Researcher: The target is a YtkA-like domain-containing protein from Rhodobacterales, possibly just one domain of it. The site spans strands and loops that mix hydrophobic and polar side chains, several of them acidic.

Target sequence: MLSDGRIDVQVYATGNRDVRMDIQFMPDADAIESVDMRPDVNFAMVEMHMDGLTPPLELVEAGVWRVNLKLPMAGLWIVNVGFGEEFAEVQFDAP

Starting nanobody: QVQLVESGGGLVRPGGSLRLSCAASGSSFRRFYVGWYRQAPGKQRELVARIFPRGLTYYADSVKGRFTISRDNAKNAVYLQMNSLKPEDTAVYYCNAYLMTRDGEDYWGQGTQVTVSS

In silico complex, binder last:
Amino acid sequence: MLSDGRIDVQVYATGNRDVRMDIQFMPDADAIESVDMRPDVNFAMVEMHMDGLTPPLELVEAGVWRVNLKLPMAGLWIVNVGFGEEFAEVQFDAP
Amino acid sequence: QVQLVESGGGLVRPGGSLRLSCAASGSSFRRFYVGWYRQAPGKQRELVARIFPRGLTYYADSVKGRFTISRDNAKNAVYLQMNSLKPEDTAVYYCNAYLMTRDGEDYWGQGTQVTVSS
């Protein structure tokens, strides 16, 4: 992974298609202004075609974001979280 | 603006192999999830295989074990290796690219014909 910063993503699928995701972006010292950048977040199903979901974002503090949503379907999902050219991708199961 | 060009289709006997290519211009494929879809005459378009930016893959049950999707970000291309082809694989194959951003962007190629016949 090439990175001018680190993206930490934790996904909690809590049942009944409910998901919480915590995002922390830790830019390199020479890019500290980017800590205020709003992430691009998109959820998609792995096993079927659908348009991706772009949930509302909650800013918790500089560089720390939270997502809460109820997914339209249970199953295998993938989420992409991007800060400019940097991105993280997490696969998860949503019961 | 992204443009997708498929190639590699053709006529092949049952049991044969083909390799489809999907080349992109106008933007890097790095953050796109890319899929191959196919549509036979009189049927709905169906998902065949997908590959995600970090390399996760998905295959429809009808092609699992016979088809392999791969990506080459340096060449800005995605490939579908199709082995052990059957007449039922005959279709127009389309490349689809979806950009995983806030606004989401969905692009389709023109299609390439694959015909599997004796």
């Amino acid at each position: 992974m090439l990175s001018d910063g680190r993206i930490d993503v934790q996904v909690y699928a809590t049942g009944n298609r409910d998901v919480r995701m915590d995002i922390q972006f830790m830019p390199d010292a020479d890019a500290i202004e980017s800590v205020d950048m709003r992430p691009d977040v998109n959820f998609a199903m792995v096993e079927m075609h659908m348009d991706g979901l772009t949930p509302p974002l909650e800013l918790v503090e500089a560089g720390v974001w939270r997502v809460n949503l109820k997914l339209p379907m249970a199953g295998l999902w993938i989420v992409n979280v991007g800060f400019g050219e940097e991105f993280a991708e997490v696969q998860f199961d949503a019961p | 603006q992204v443009q997708l060009v498929e190639s590699g289709g053709g006529l092949v006997r049952p049991g044969g192999s083909l390799r489809l290519s999907c080349a992109a211009s106008g933007s890097s494929f790095r953050r796109f999830y890319v899929g191959w879809y196919r549509q036979a005459p009189g049927k709905q378009r169906e998902l065949v295989a997908r590959i995600f930016p970090r390399g996760l893959t998905y295959y429809a049950d009808s092609v699992k074990g016979r088809f392999t999707i791969s990506r080459d970000n340096a060449k800005n291309a995605v490939y579908l290796q199709m082995n052990s082809l059957k007449p039922e694989d005959t279709a127009v194959y389309y490349c689809n690219a979806y950009l995983m951003t806030r606004d989401g962007e969905d692009y389709w190629g023109q299609g390439t014909q694959v015909t599997v016949s004796s």

Modeller: Numbering is sequential along each chain, with no antibody scheme. All structures and binding effects here are computed, not measured. Each mutant is compared with the parent sequence, the best design so far.

Researcher: What does D103E do?

Modeller: It gives a better predicted binder and is carried forward. Neither side chain at this CDR3 position holds a steady target contact. Binder Arg102 gains packing against target Thr54, but the contacts offer no clear explanation.

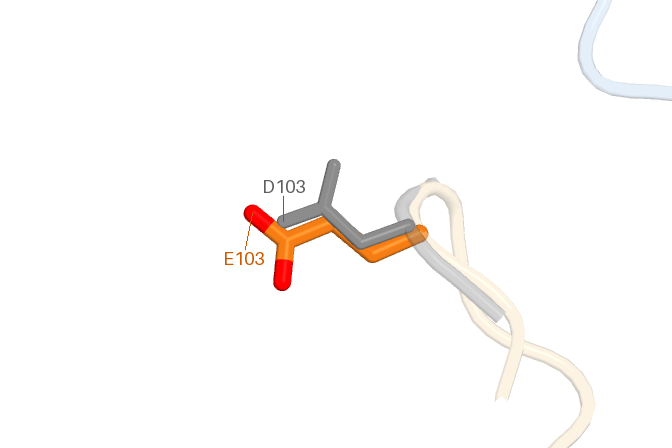
D103E, with the old side chain gray and the new orange; target residues, blue in close-ups, are too distant to be drawn here. The close-ups each come from a single predicted structure, whose polar contacts are dashed; some don't hold up in repeat predictions, and the text doesn't count them.

Researcher: And R54F/Y98N?

Modeller: The pair is inferior by the score. In CDR2, Phe54 still packs against target Phe87 and Glu89 but cannot make arginine's hydrogen bond to the Phe87 backbone. In CDR3, Asn98 only grazes the target, losing tyrosine's hydrogen bonds to Asn42 and the Gly52 backbone. Either replacement could be responsible.

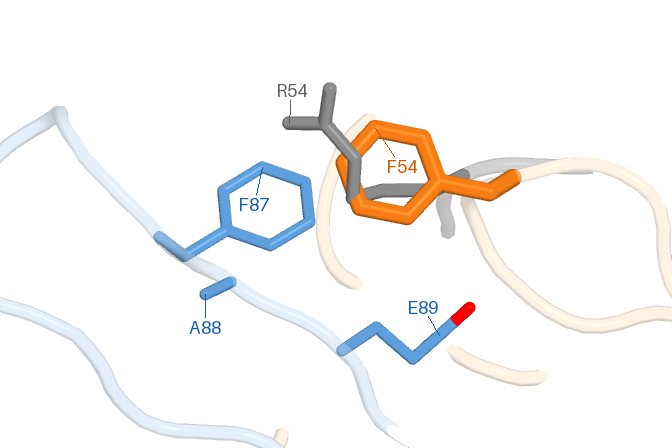
R54F beside target Phe87, Ala88 and Glu89.

Researcher: How does Y58D fare?

Modeller: It is a far poorer predicted binder. Tyr58 in CDR2 lies against target Val46 and Glu47, whereas the mutant cannot be placed reliably. Aspartate removes the ring and would put negative charge near that glutamate, both plausible costs.

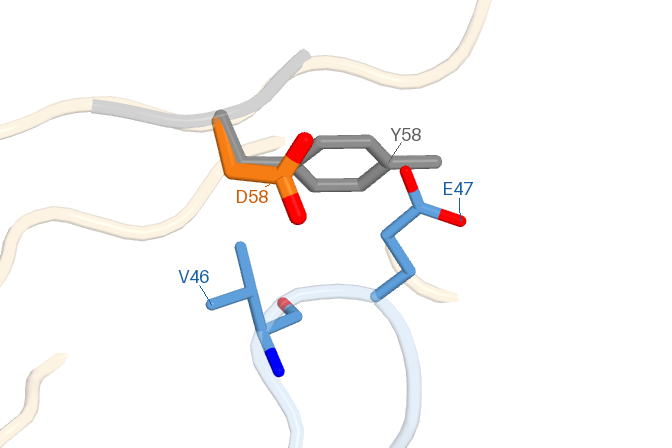
Y58D laid onto the parent's pose, near target Val46 and Glu47.

Researcher: What about R31T/R54F?

Modeller: The predicted effect is strongly negative, and no dependable binding arrangement emerges. In the parent sequence, CDR1 Arg31 forms a salt bridge with target Asp40, hydrogen-bonds to Asn80 and rests against Phe87, which binder Arg54 also holds. Removing both arginines may undo that network, though their shares cannot be separated here.

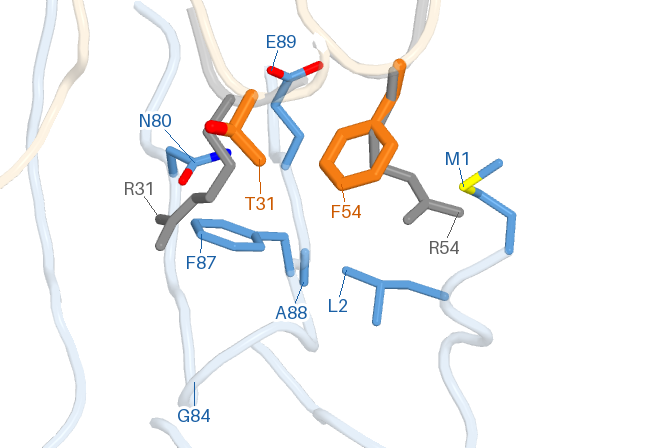
R31T/R54F, with target residues including Asn80, Phe87 and Glu89.

Researcher: What comes of L99A/D106E?

Modeller: This mutant is superior by the score and becomes the parent sequence. In CDR3, Leu99 has no stable contact, while Ala99 just brushes target Asn42. Binder Glu106, like the aspartate, hydrogen-bonds to target His49 near the like-charged Asp51. Its extra length might suit that spot, but the contacts change too little to credit either replacement.

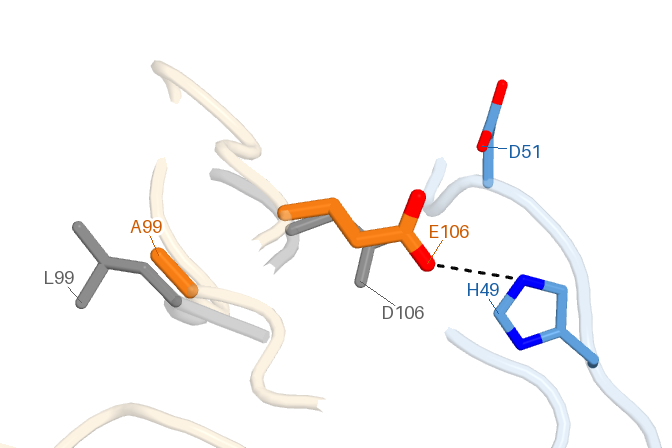
L99A/D106E with target His49 and Asp51.

Researcher: And F52H/G104R?

Modeller: It is far inferior by the score, with no trustworthy pose. CDR2 Phe52 covers target Val46 and Ile78, a hydrophobic patch that probably suits polar histidine less well. CDR3 Gly104 skims target Asn42, where arginine might not fit. Either could explain the drop.

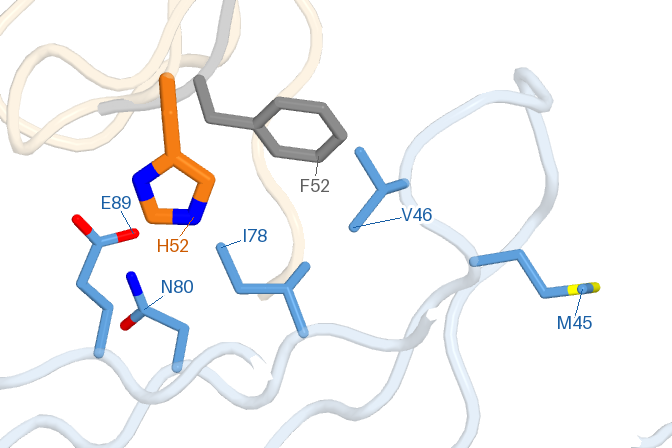
F52H among target Met45, Val46, Ile78, Asn80 and Glu89.

Researcher: How does R54L/E106D compare?

Modeller: Predicted binding is about unchanged, so the parent sequence stays. Binder Leu54 loses the hydrogen bond to target Phe87 but keeps the packing on Phe87 and Glu89, and its own backbone still bonds to Glu89. Binder Asp106 loses the bond to target His49. Unless the effects offset each other, neither lost bond seems essential.

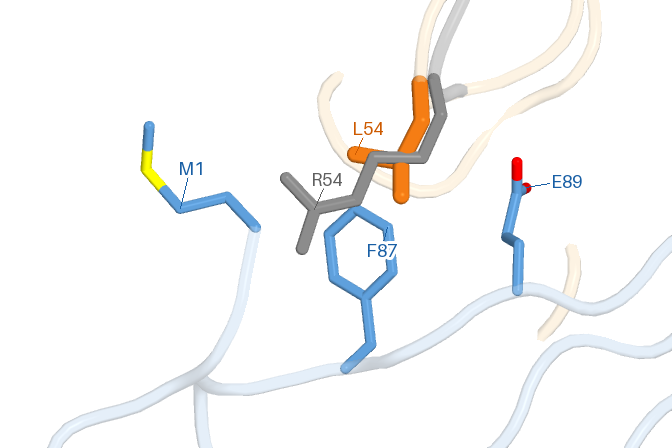
R54L near target Met1, Phe87 and Glu89.

Researcher: What happens with Y33G/P53E?

Modeller: A much poorer predicted binder results, and its placement is uncertain. In the parent sequence, CDR1 Tyr33 meets target Ala44, and CDR2 Pro53 meets target Phe87 and Glu89. Glycine removes a packing ring, while glutamate brings charge toward an acidic neighbour. Both might also loosen their loops.

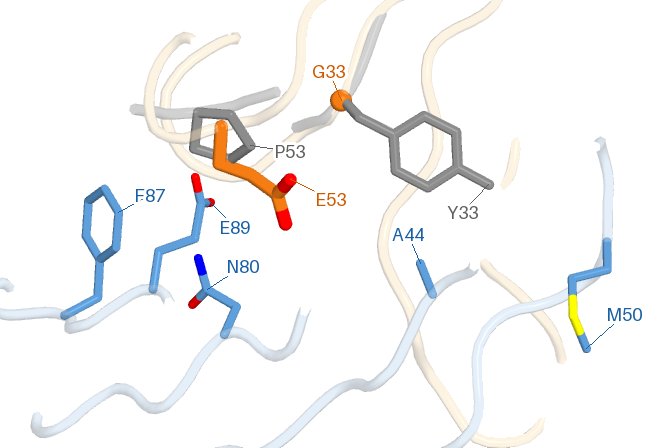
Y33G/P53E laid onto the parent's pose, with target residues including Ala44, Phe87 and Glu89.

Researcher: And R50K?

Modeller: The predicted effect is roughly neutral, and it is not kept. Like arginine, lysine at this CDR2 position hydrogen-bonds to the target backbone at Met45, Val46 and Met48. Either long, positive donor appears to suit those carbonyls.

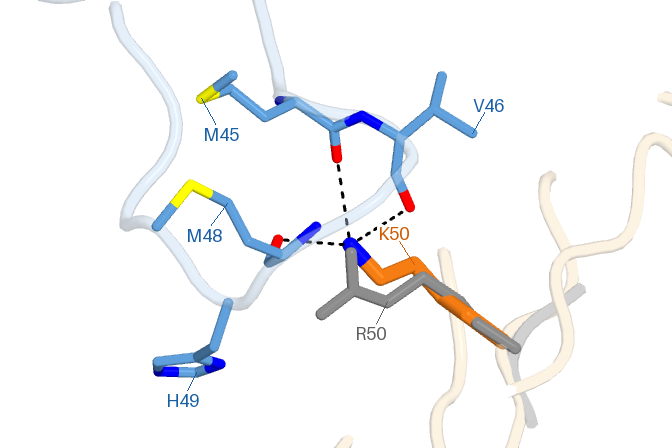
R50K with target Met45, Val46, Met48 and His49.

Researcher: What does R54F/Y58D give?

Modeller: A large negative predicted effect, without a reliable pose. The binder gives up the Arg54 side chain that bonds to target Phe87 and the Tyr58 ring that lies on target Glu47. Y58D alone is already very damaging, so it may suffice to explain this.

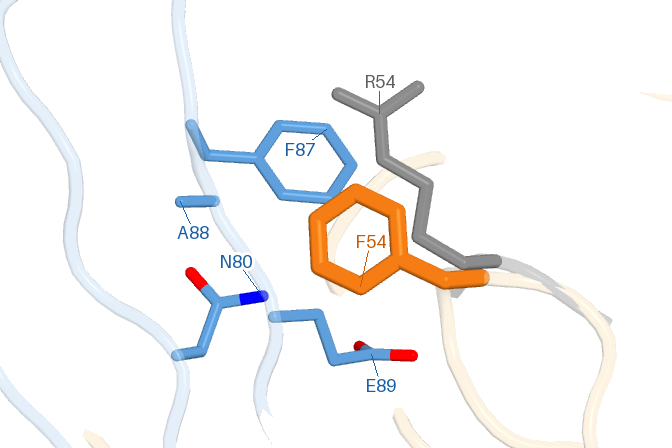
R54F laid onto the parent's pose, beside target Asn80, Phe87, Ala88 and Glu89.

Researcher: What about R31T alone?

Modeller: By the score, it is far inferior. Binder Thr31 still touches target Phe87 but loses the salt bridge to Asp40 and the hydrogen bonds to Asn80 and the Asp40 backbone. Binder Arg50 and Pro53 also lose some contact. This isolates Arg31 as important, probably for both reach and charge.

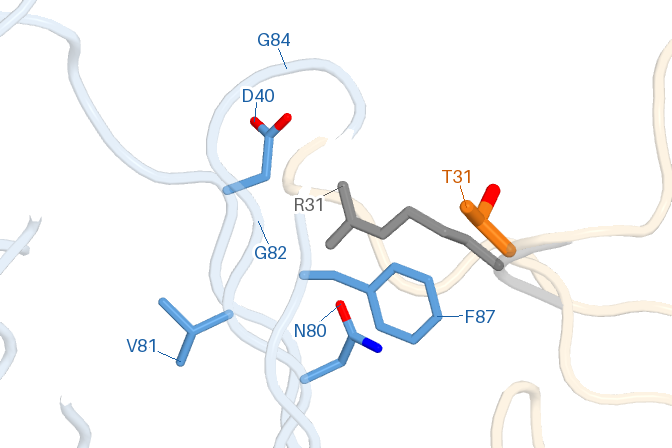
R31T, with target residues including Asp40, Asn80 and Phe87.

Researcher: How does P53F/Y58W do?

Modeller: It is a far poorer predicted binder. Yet binder Phe53 retains proline's packing on target Phe87 and Glu89 and adds a backbone hydrogen bond to Glu89, while binder Trp58 touches target Val46 as well as Glu47. The contacts do not explain the loss, though the larger rings may fit awkwardly.

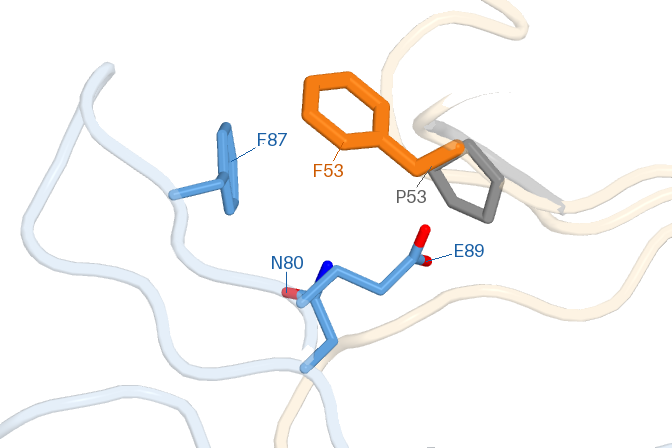
P53F beside target Asn80, Phe87 and Glu89.

Researcher: And L56V/Y98N?

Modeller: The predicted effect is positive, and both replacements enter the parent sequence. In CDR2, Leu56 touches target Val46 and Gln91, whereas Val56 sits against hydrophobic Ile78. Binder Asn98 has no steady contact, giving up tyrosine's hold on target Asn42 and Gly52. Valine may fit better, but neither replacement is isolated, and Y98N also occurs in the inferior R54F/Y98N.

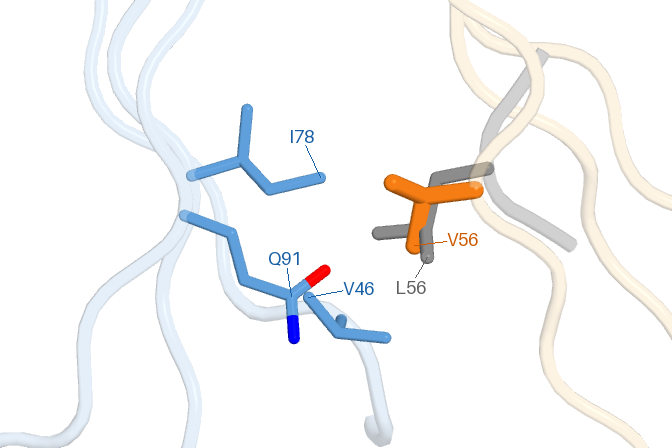
L56V with target Val46, Ile78 and Gln91.

Researcher: What follows from T57F/Y58L?

Modeller: The mutant is markedly inferior by the score, a large drop. CDR2 position 57 has no steady contact before or after, and binder Leu58 still meets target Glu47. However, binder Arg50 loses its bonds to the target backbone at Met45 and Met48, suggesting that the disturbance spreads.

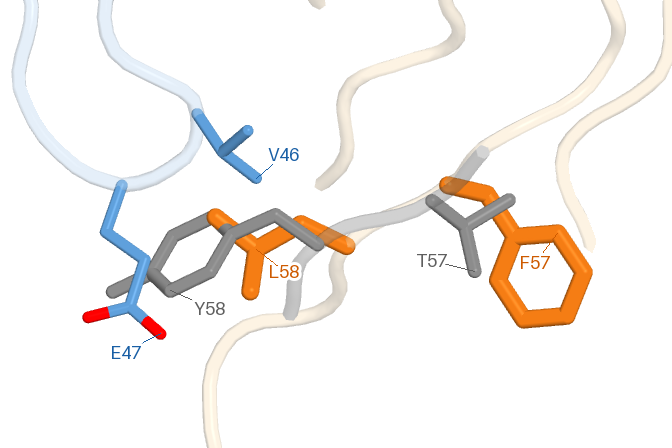
T57F/Y58L near target Val46 and Glu47.

Researcher: And T57N/Y58R?

Modeller: That is a poorer predicted binder. Binder Asn57, like threonine, makes no steady contact, while Arg58 packs against target Val46 and Glu47 and gains a salt bridge to the latter. Meanwhile, framework Tyr37 loses target His49, and binder Arg50 loses its bond to target Met45. These losses may outweigh the new charge pair.

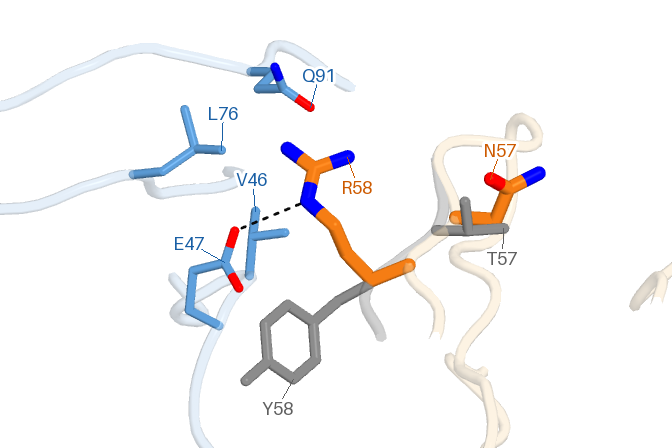
T57N/Y58R with target Val46, Glu47, Leu76 and Gln91.

Researcher: What does R30M do?

Modeller: It is about level by the score and is not adopted. In CDR1, Met30 preserves the packing against target Phe87 but loses arginine's hydrogen bond to the Glu85 backbone, which therefore seems dispensable.

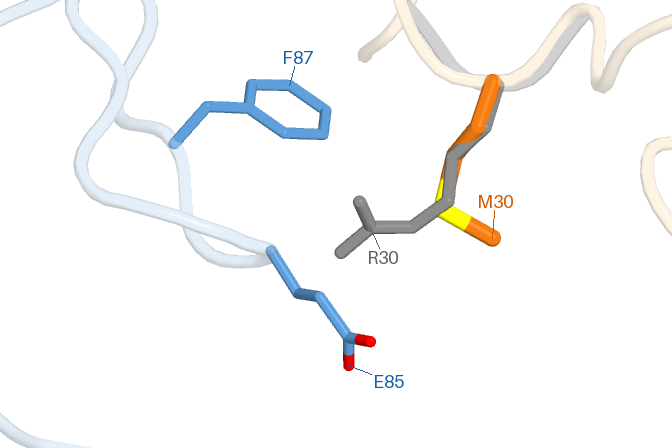
R30M beside target Glu85 and Phe87.

Researcher: Which design is best overall?

Modeller: The one carrying L56V/Y98N/L99A/D103E/D106E. It is a far better predicted binder than the start, with moderate confidence in its modelled interface.

Final sequence: QVQLVESGGGLVRPGGSLRLSCAASGSSFRRFYVGWYRQAPGKQRELVARIFPRGVTYYADSVKGRFTISRDNAKNAVYLQMNSLKPEDTAVYYCNANAMTREGEEYWGQGTQVTVSS

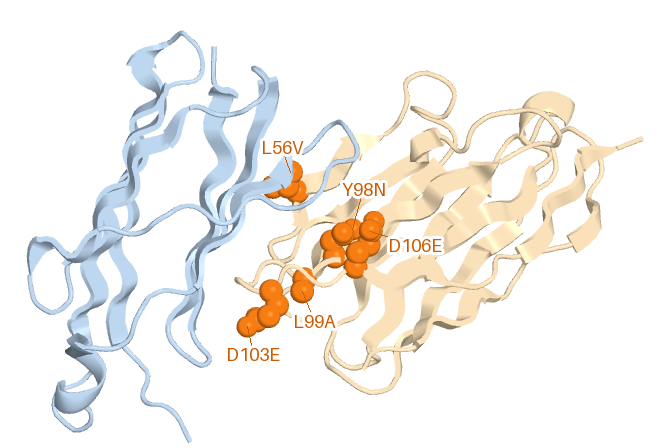
The final complex, with the target pale blue, the binder pale orange and side chains that differ from the start as orange spheres.

Researcher: What does this target want from a binder?

Modeller: The predictions favor arginine at binder position 31, reaching target Asp40 and Asn80, and tyrosine at 58, against target Glu47. Every mutant replacing either fares worse. Binder position 50 accepts arginine or lysine as a donor to the target backbone. Keeping binder Tyr33, Phe52 and Pro53 for packing also looks favorable, though that evidence comes from paired replacements.

Around target Phe87, packing seems to matter more than side-chain hydrogen bonds at binder positions 30 and 54, which tolerate methionine and leucine respectively. The predictions also favor binder Glu103 and, as pairs, Val56 with Asn98 and Ala99 with Glu106. They disfavor threonine at 31, aspartate at 58, enlarging 53 and 58 together, and every tested combination containing Phe54. A new contact offers no assurance of better predicted binding, especially when established ones are lost.